Scientist: The target is the twitching motility protein PilT from Acidianus, or possibly one domain of it: MECKCLDTDMLIDFLRGKKEAVNYIEKNKGFSLKTTVVNLFELYYGSFLRGKGKEEVDALKDALDILEFRYPEEAGKEFAELSKNGEIIDVRDLLIGVIARENGCTIVTGNAKHFSRINGLKVENYKEIR

The starting minibinder is: MSEEILKEFEKKARKAFRAFRRRIEEEDDDDDGDPESLFEILMILLIQILKKILRNNGDEPTEEELEEFEKYVVRYLRYLFEKERERRR

Modelled complex:
């Protein structure tokens, strides 16, 4: 079963009312909308750095299904394969991508390049409305 | 929809509404959202909150039930905005 896993940049844009993010969710509200614990971490981290917005992140946590990290072997394999191929990826993007892939989700992000290197991961860019 | 589900939804809906209340209270330009965008953001969040509560309770509502739930969410959100407007008078 396919779901939509919303990346951190998408969620930030949604909280700020950016049309592309809001329109994407409106068009896809029939899908299961999810994010990962790593994305949630990034949102809380950002809110504490700014000193505001924690309660907005709390609202997202109440609204979205939060995917857990249960895939250390799969993530380790993917990270090693990319490293052996000389491909640089942020470890957080790697974890997010593997979590989304293992849950059969499409990752929804404005930074498709970051995720397209992860084998078997479906990627959509919410800034390219269809 | 059970009384317990409705009570949980309204609690979380008020929490979400309060999270965005600062934008409603301030008229300056330090926020990027416009009033229509804020209503839309909250509407989407509240609909998703209700859907999550229903899923966690093991409920699988019909399309017709979902449409009625969405109408309820819009009415409740309008109530929250009206109540906030009265509070600030």
């Amino acid at each position: 079963m396919e779901c939509k896993c919303l990346d951190t940049d998408m969620l930030i844009d949604f909280l700020r009312g950016k049309k592309e993010a809001v329109n994407y969710i409106e068009k896809n509200k029939g899908f299961s909308l999810k994010t990962t614990v790593v994305n949630l971490f990034e949102l809380y981290y950002g809110s504490f750095l700014r000193g505001k917005g924690k309660e907005e992140v709390d609202a997202l946590k109440d609204a979205l299904d939060i995917l857990e990290f249960r895939y250390p072997e799969e993530a380790g394999k993917e990270f090693a394969e990319l490293s052996k191929n000389g491909e640089i990826i942020d470890v957080r993007d790697l974890l997010i991508g593997v979590i989304a892939r293992e849950n059969g989700c499409t990752i929804v992000t404005g930074n498709a390049k970051h995720f397209s290197r992860i084998n078997g991961l479906k990627v959509e860019n919410y800034k390219e409305i269809r | 929809m059970s009384e317990e589900i409705l009570k949980e939804f309204e609690k979380k809906a008020r929490k979400a509404f309060r999270a965005f209340r600062r934008r409603i209270e301030e008229e300056d330009d330090d926020d990027d959202g416009d009033p229509e965008s804020l209503f839309e953001i909250l509407m989407i969040l509240l609909i998703q909150i209700l859907k999550k509560i229903l899923r966690n309770n093991g409920d699988e509502p019909t399309e017709e039930e979902l449409e009625e739930f969405e109408k309820y969410v819009v009415r409740y959100l309008r109530y929250l905005f009206e109540k906030e407007r009265e509070r600030r008078r």

Colleague: All structures and binding changes here are computed predictions, not measurements.

Scientist: The first mutant has R23->M, I44->L and R55->S. In the binder, R23 bonds to the target's L15 backbone and E56, I44 rests on target F14 and E26, and R55 pairs with target D65. What happens?

Colleague: Predicted affinity decreases. L44 adds target I25, but M23 merely leans on E56 and S55 loses contact. Giving up two salt bridges probably outweighs the extra packing.

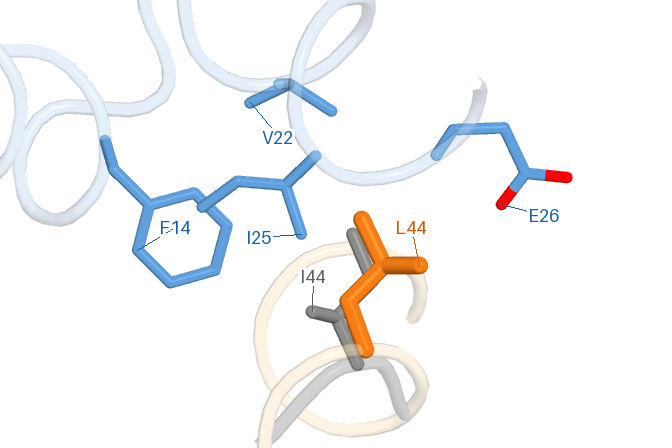
I44->L beside target F14, I25 and E26, with the old side chain gray, the new one orange and target residues blue. Throughout, dashed lines are the polar contacts of just the one model drawn; the text follows the consensus of the predictions, so the two can differ.

Scientist: What about A19->I, D32->M and R55->Y? A19 sits against target E55 and E56, while loop residue D32 pairs with target K18, and R55 with target D65.

Colleague: That is far less likely to bind, by the model. I19 keeps the same neighbors, but both salt bridges vanish and binder K12, L45 and I49 lose contacts. The bulkier isoleucine may push the helices off their seat.

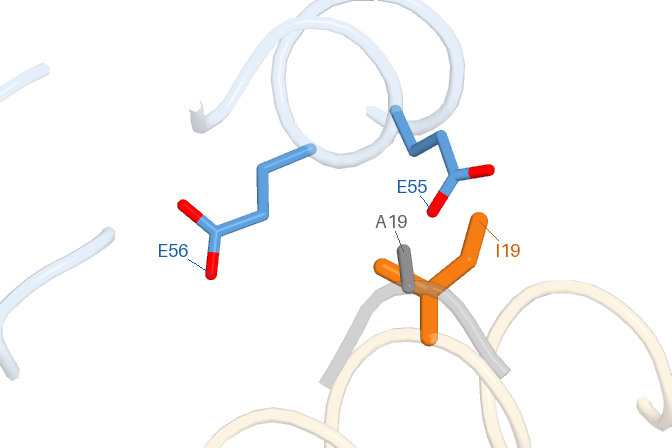
A19->I beside target E55 and E56.

Scientist: And S37->E with I41->A, in helix 2? S37 grazes target G17, and I41 covers target F14 and G17.

Colleague: Predicted affinity increases, and this becomes the baseline. E37 reaches target G17 and K19, while A41 keeps F14. The binder's loop trades its salt bridge to target K18 for one to target K52, and gains backbone hydrogen bonds to target R16 and K18. A smaller residue at 41 may allow a closer approach.

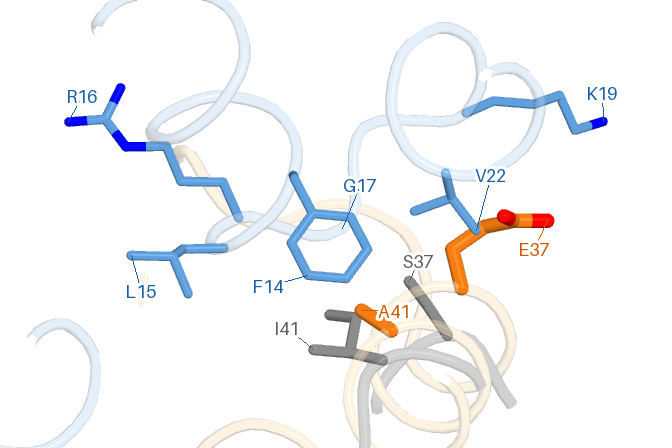
I41->A and S37->E near target F14, G17 and K19.

Scientist: Take M43->N, I44->L and Q48->L. M43 has no lasting contact, I44 meets target F14, I25 and E26, and Q48 meets target A63.

Colleague: The combination is computed to be favorable, so all three join the baseline. N43 stays out of contact, L44 keeps the same partners, L48 adds target L33, and binder E70 pairs with target K29. Leucine plausibly suits the nonpolar patch better than glutamine, though no mutant isolates it.

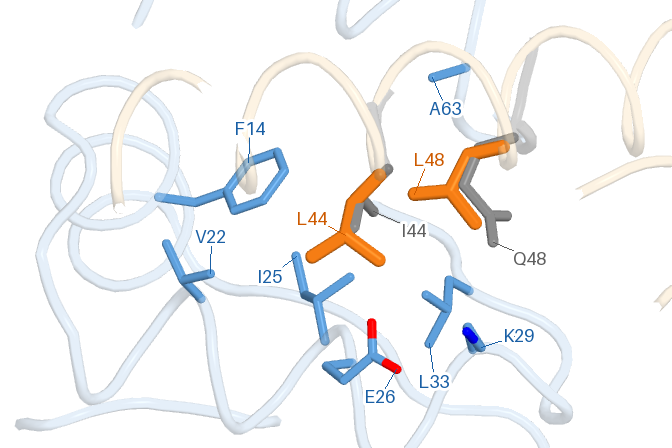
I44->L and Q48->L near target F14, I25, L33 and A63.

Scientist: How about L38->Y and E70->Q? L38 lies along target R16, and E70, in helix 3, has that salt bridge to target K29.

Colleague: Predicted affinity decreases. Y38 still meets R16, but neutral Q70 hardly reaches K29, and binder G33 loses its backbone bond to R16. The missing charge pair is a likely cost.

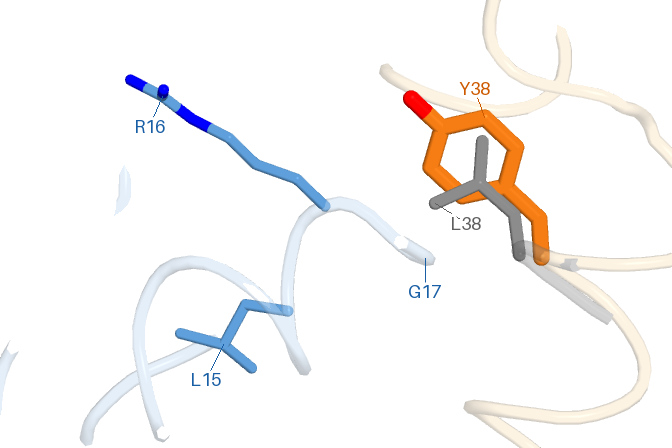
L38->Y near target R16 and G17.

Scientist: Consider K12->R, R23->Q and L48->V. K12 touches target D62, R23 holds target L15 and E56, and L48 spans target L33 and A63.

Colleague: Predicted affinity decreases sharply. R12 stays on D62, but Q23 makes neither of arginine's bonds and V48 loses L33. Both side chains are probably too short, and glutamine also lacks the charge.

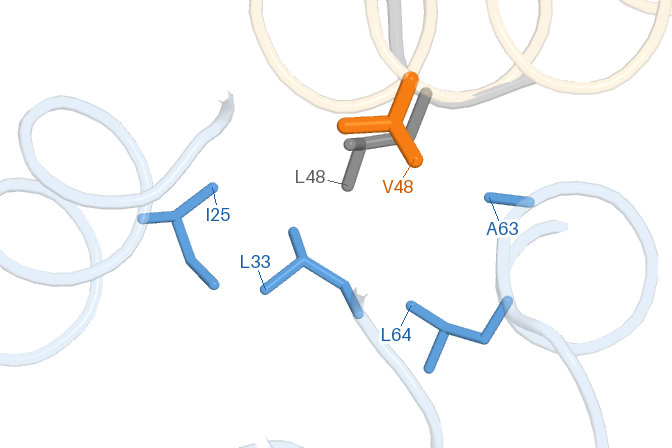
L48->V near target L33 and A63.

Scientist: What do E37->A and E40->R do? E37 contacts target G17 and K19. E40 rests on target V22, near the like-charged target E26.

Colleague: The mutant is less likely to bind, by the model. R40 gains a salt bridge to E26 and a hydrogen bond to target N23, but A37 loses K19. Removing the acid beside that lysine may be the cost.

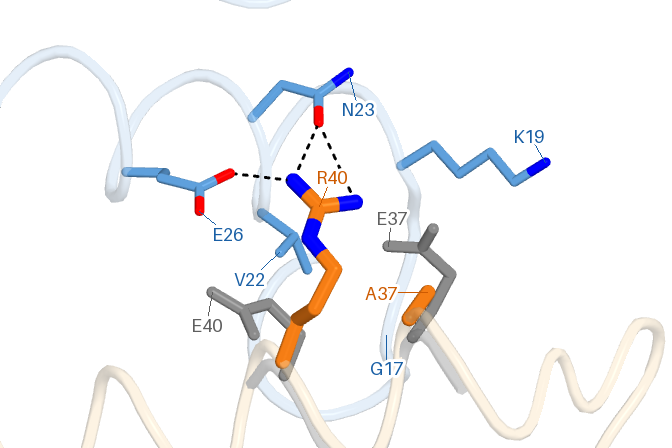
E40->R and E37->A near target K19, N23 and E26.

Scientist: Then F17->I, R23->K and I47->Y? F17 and I47 have no stable target partners, and R23 bonds to target L15 and E56.

Colleague: These are computed to be strongly unfavorable. I17 stays out of contact and Y47 reaches target K29. K23 keeps the E56 salt bridge but loses the L15 backbone bond, suggesting that arginine's branched tip matters. The other replacements could also disturb the binder's own fold.

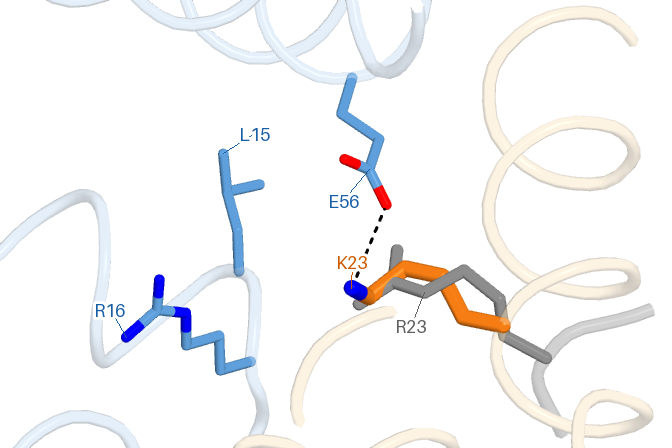
R23->K near target L15 and E56.

Scientist: Suppose we have E37->R, at target G17 and K19, with E40->D, at target V22.

Colleague: Predicted affinity decreases. R37 retains only G17, and the shorter D40 scarcely reaches V22. A positive side chain probably makes a poor neighbor for target K19.

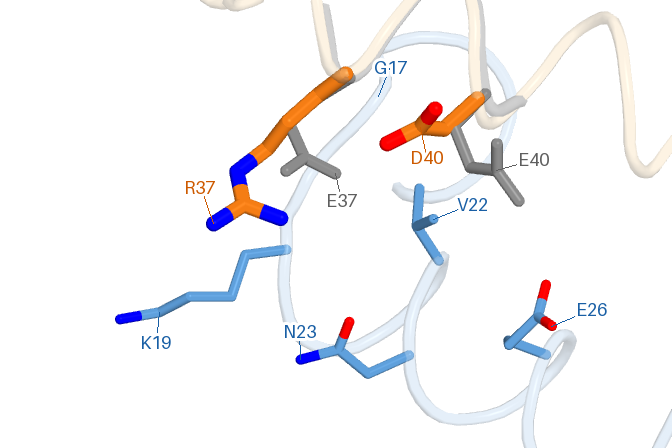
E37->R and E40->D near target G17, K19 and V22.

Scientist: And G33->H with E70->Y? The backbone of G33 bonds to that of target R16, and E70 pairs with target K29.

Colleague: This pair is computed to be unfavorable. H33 loses the bond, and Y70 touches K29 without a salt bridge. Glycine may permit a loop shape that histidine resists, but the lost charge could equally be responsible.

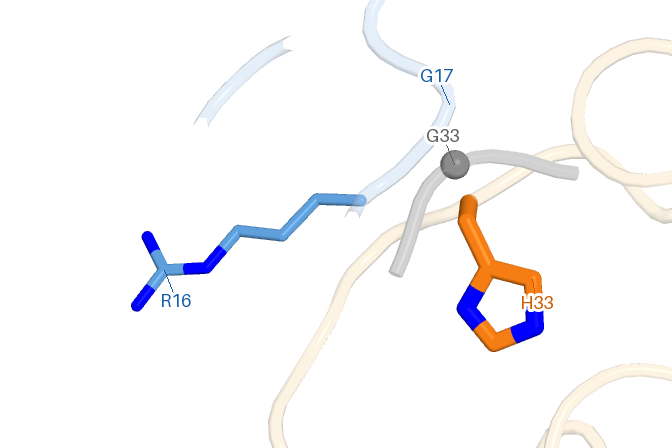
G33->H near target R16 and G17.

Scientist: What about R18->E, D29->E and E40->R? R18 has no regular contact, D29 pairs with target K52, and E40 sits by target V22 and E26.

Colleague: Predicted affinity is essentially unchanged, so the baseline stays. R40 again bonds to target N23 and E26, while E18 and E29 hold nothing, and binder G33 loses its bond. Gains and losses may cancel. With binder E37 retained here, the result also points toward E37->A as the earlier liability.

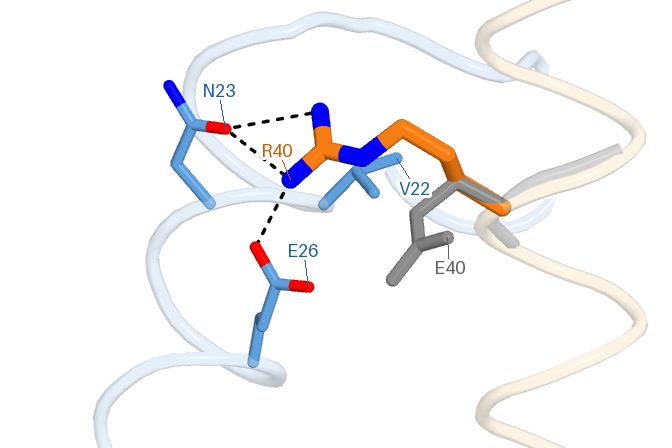
E40->R near target V22, N23 and E26.

Scientist: Now E37->K, L38->R and K51->R. E37 meets target G17 and K19, L38 meets target R16, and K51 bonds to the target's K29 backbone.

Colleague: By the model, it is less likely to bind. R51 preserves that bond and K37 finds target V22 and N23 while still touching K19, but R38 largely leaves R16. Positive charges beside target R16 and K19 are probably repelled.

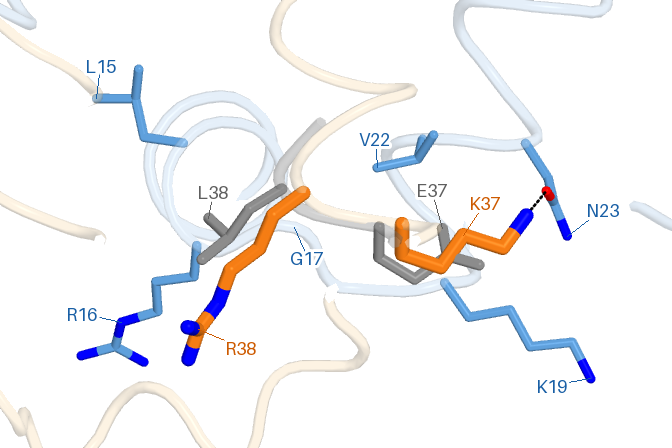
E37->K and L38->R near target R16, K19 and N23.

Scientist: How do A16->Y, L48->M and K51->D fare? A16 brushes target A59, L48 touches target L33 and A63, and K51 holds the target's K29 backbone.

Colleague: They are computed to be roughly neutral and are not kept. Y16 hydrogen-bonds to target D58 and D62, and M48 swaps L33 for target I25. However, D51 disengages, and binder A19 leaves target E55 and E56. The tyrosine's gains may offset those losses.

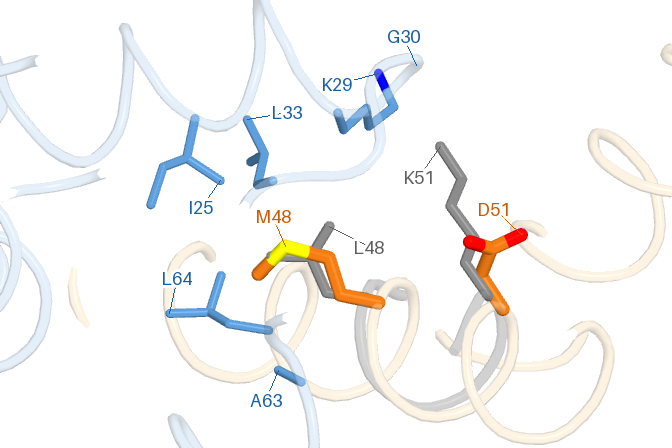
L48->M and K51->D near target I25, K29, L33 and A63.

Scientist: Take E40->Q, A41->G and L45->A. E40 lies by target V22 and E26, A41 on target F14, and L45 against target F14, A59 and L60.

Colleague: Predicted affinity decreases. Q40 hydrogen-bonds to E26, but G41 and A45 only skim F14. That probably leaves the hydrophobic center underfilled, and glycine can also loosen a helix.

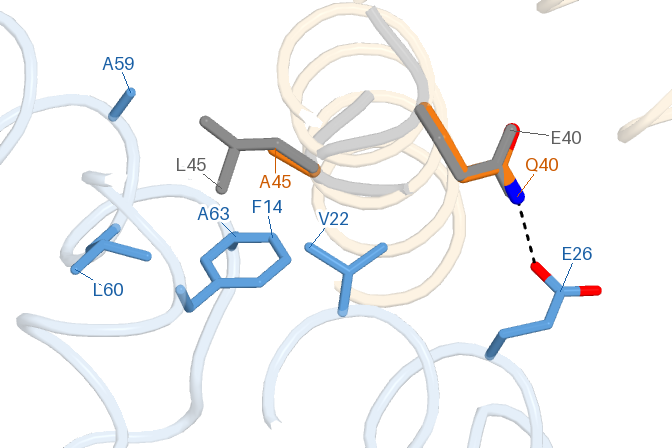
L45->A and E40->Q near target F14, E26, A59 and L60.

Scientist: What of D29->V, L38->V and K52->Y? D29 pairs with target K52, and L38 touches target R16. The binder's own K52 bonds to the backbone at target K61 and L64.

Colleague: This mutant is much less likely to bind, by the model. No reliable bound arrangement emerges, so new contacts cannot explain it. Removing two polar anchors together is one possible cause.

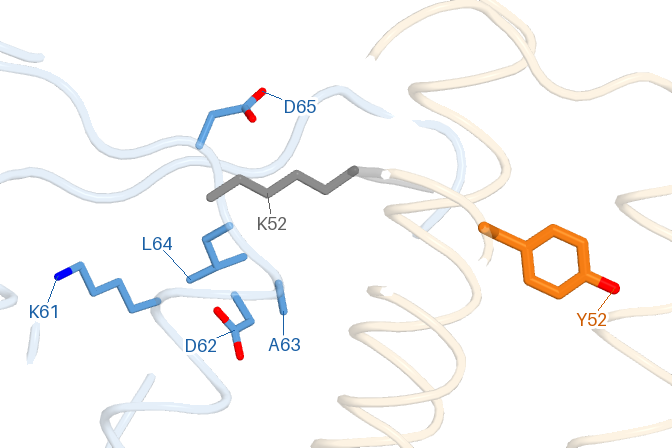
K52->Y, overlaid on the baseline's pose, near target K61, L64 and D65.

Scientist: And D32->W, L38->I and K52->E? D32 only brushes target R16 and K18, L38 leans on R16, and K52 holds the backbone at target K61 and L64.

Colleague: The set is computed to be unfavorable. W32 settles against R16 while I38 mostly withdraws. E52 loses both bonds and sits near target D65. Glutamate cannot donate hydrogen bonds to backbone carbonyls, and it probably repels that aspartate.

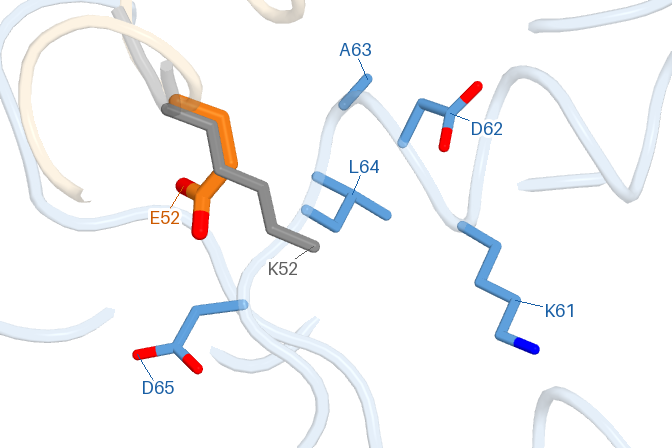
K52->E near target K61, L64 and D65.

Scientist: What about K12->R, E37->K and L38->E? K12 contacts target D62, E37 target G17 and K19, and L38 target R16.

Colleague: Predicted affinity decreases. R12 gains a salt bridge to D62 and K37 bonds to target N23, but E38 hardly engages R16 and binder E40 leaves target V22. Lost packing and a lysine beside target K19 probably outweigh the new bonds.

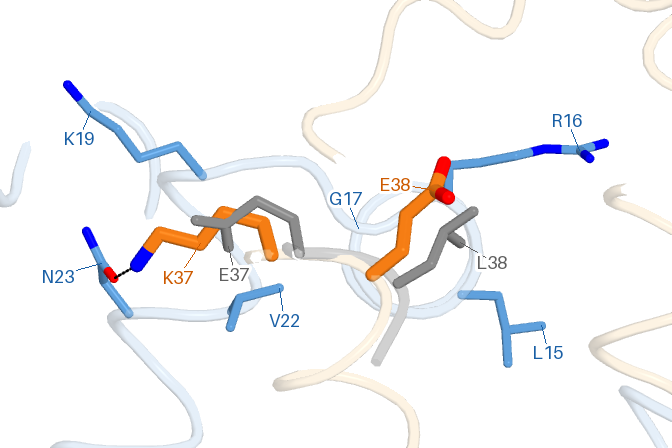
E37->K and L38->E near target R16, K19 and N23.

Scientist: Which design is best overall?

Colleague: The one carrying S37->E, I41->A, M43->N, I44->L and Q48->L, whose predicted interface is confident: MSEEILKEFEKKARKAFRAFRRRIEEEDDDDDGDPEELFEALNLLLILILKKILRNNGDEPTEEELEEFEKYVVRYLRYLFEKERERRR

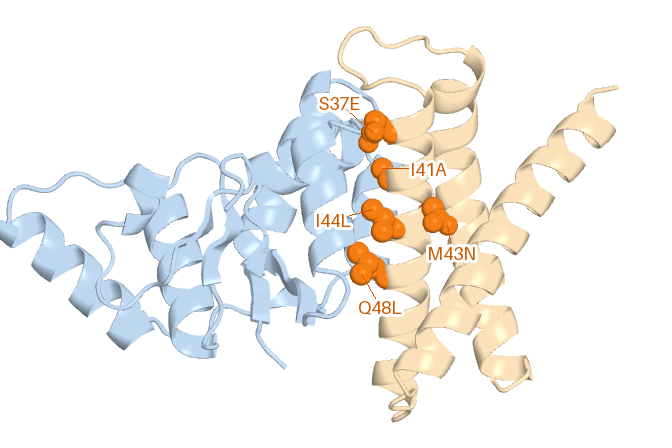
The final complex, with the target pale blue, the binder pale orange and side chains that differ from the start as orange spheres.

Scientist: So what does this target want from a binder?

Colleague: The predictions favor a nonpolar face on binder helix 2, with alanine at 41 and leucines at 44, 45 and 48 covering target F14, I25, L33, L60 and A63. Around it, they favor binder R23 for target L15 and E56, E37 beside target K19, L38 along target R16, K52 for the backbone at target K61 and L64, R55 for target D65, and E70 for target K29.

They disfavor shrinking binder positions 45 and 48, putting positive charge at 37 or 38, and putting an acid at 52. Replacements came in groups, so each preference is an inference, and a new salt bridge does not ensure higher predicted affinity when existing contacts are lost with it.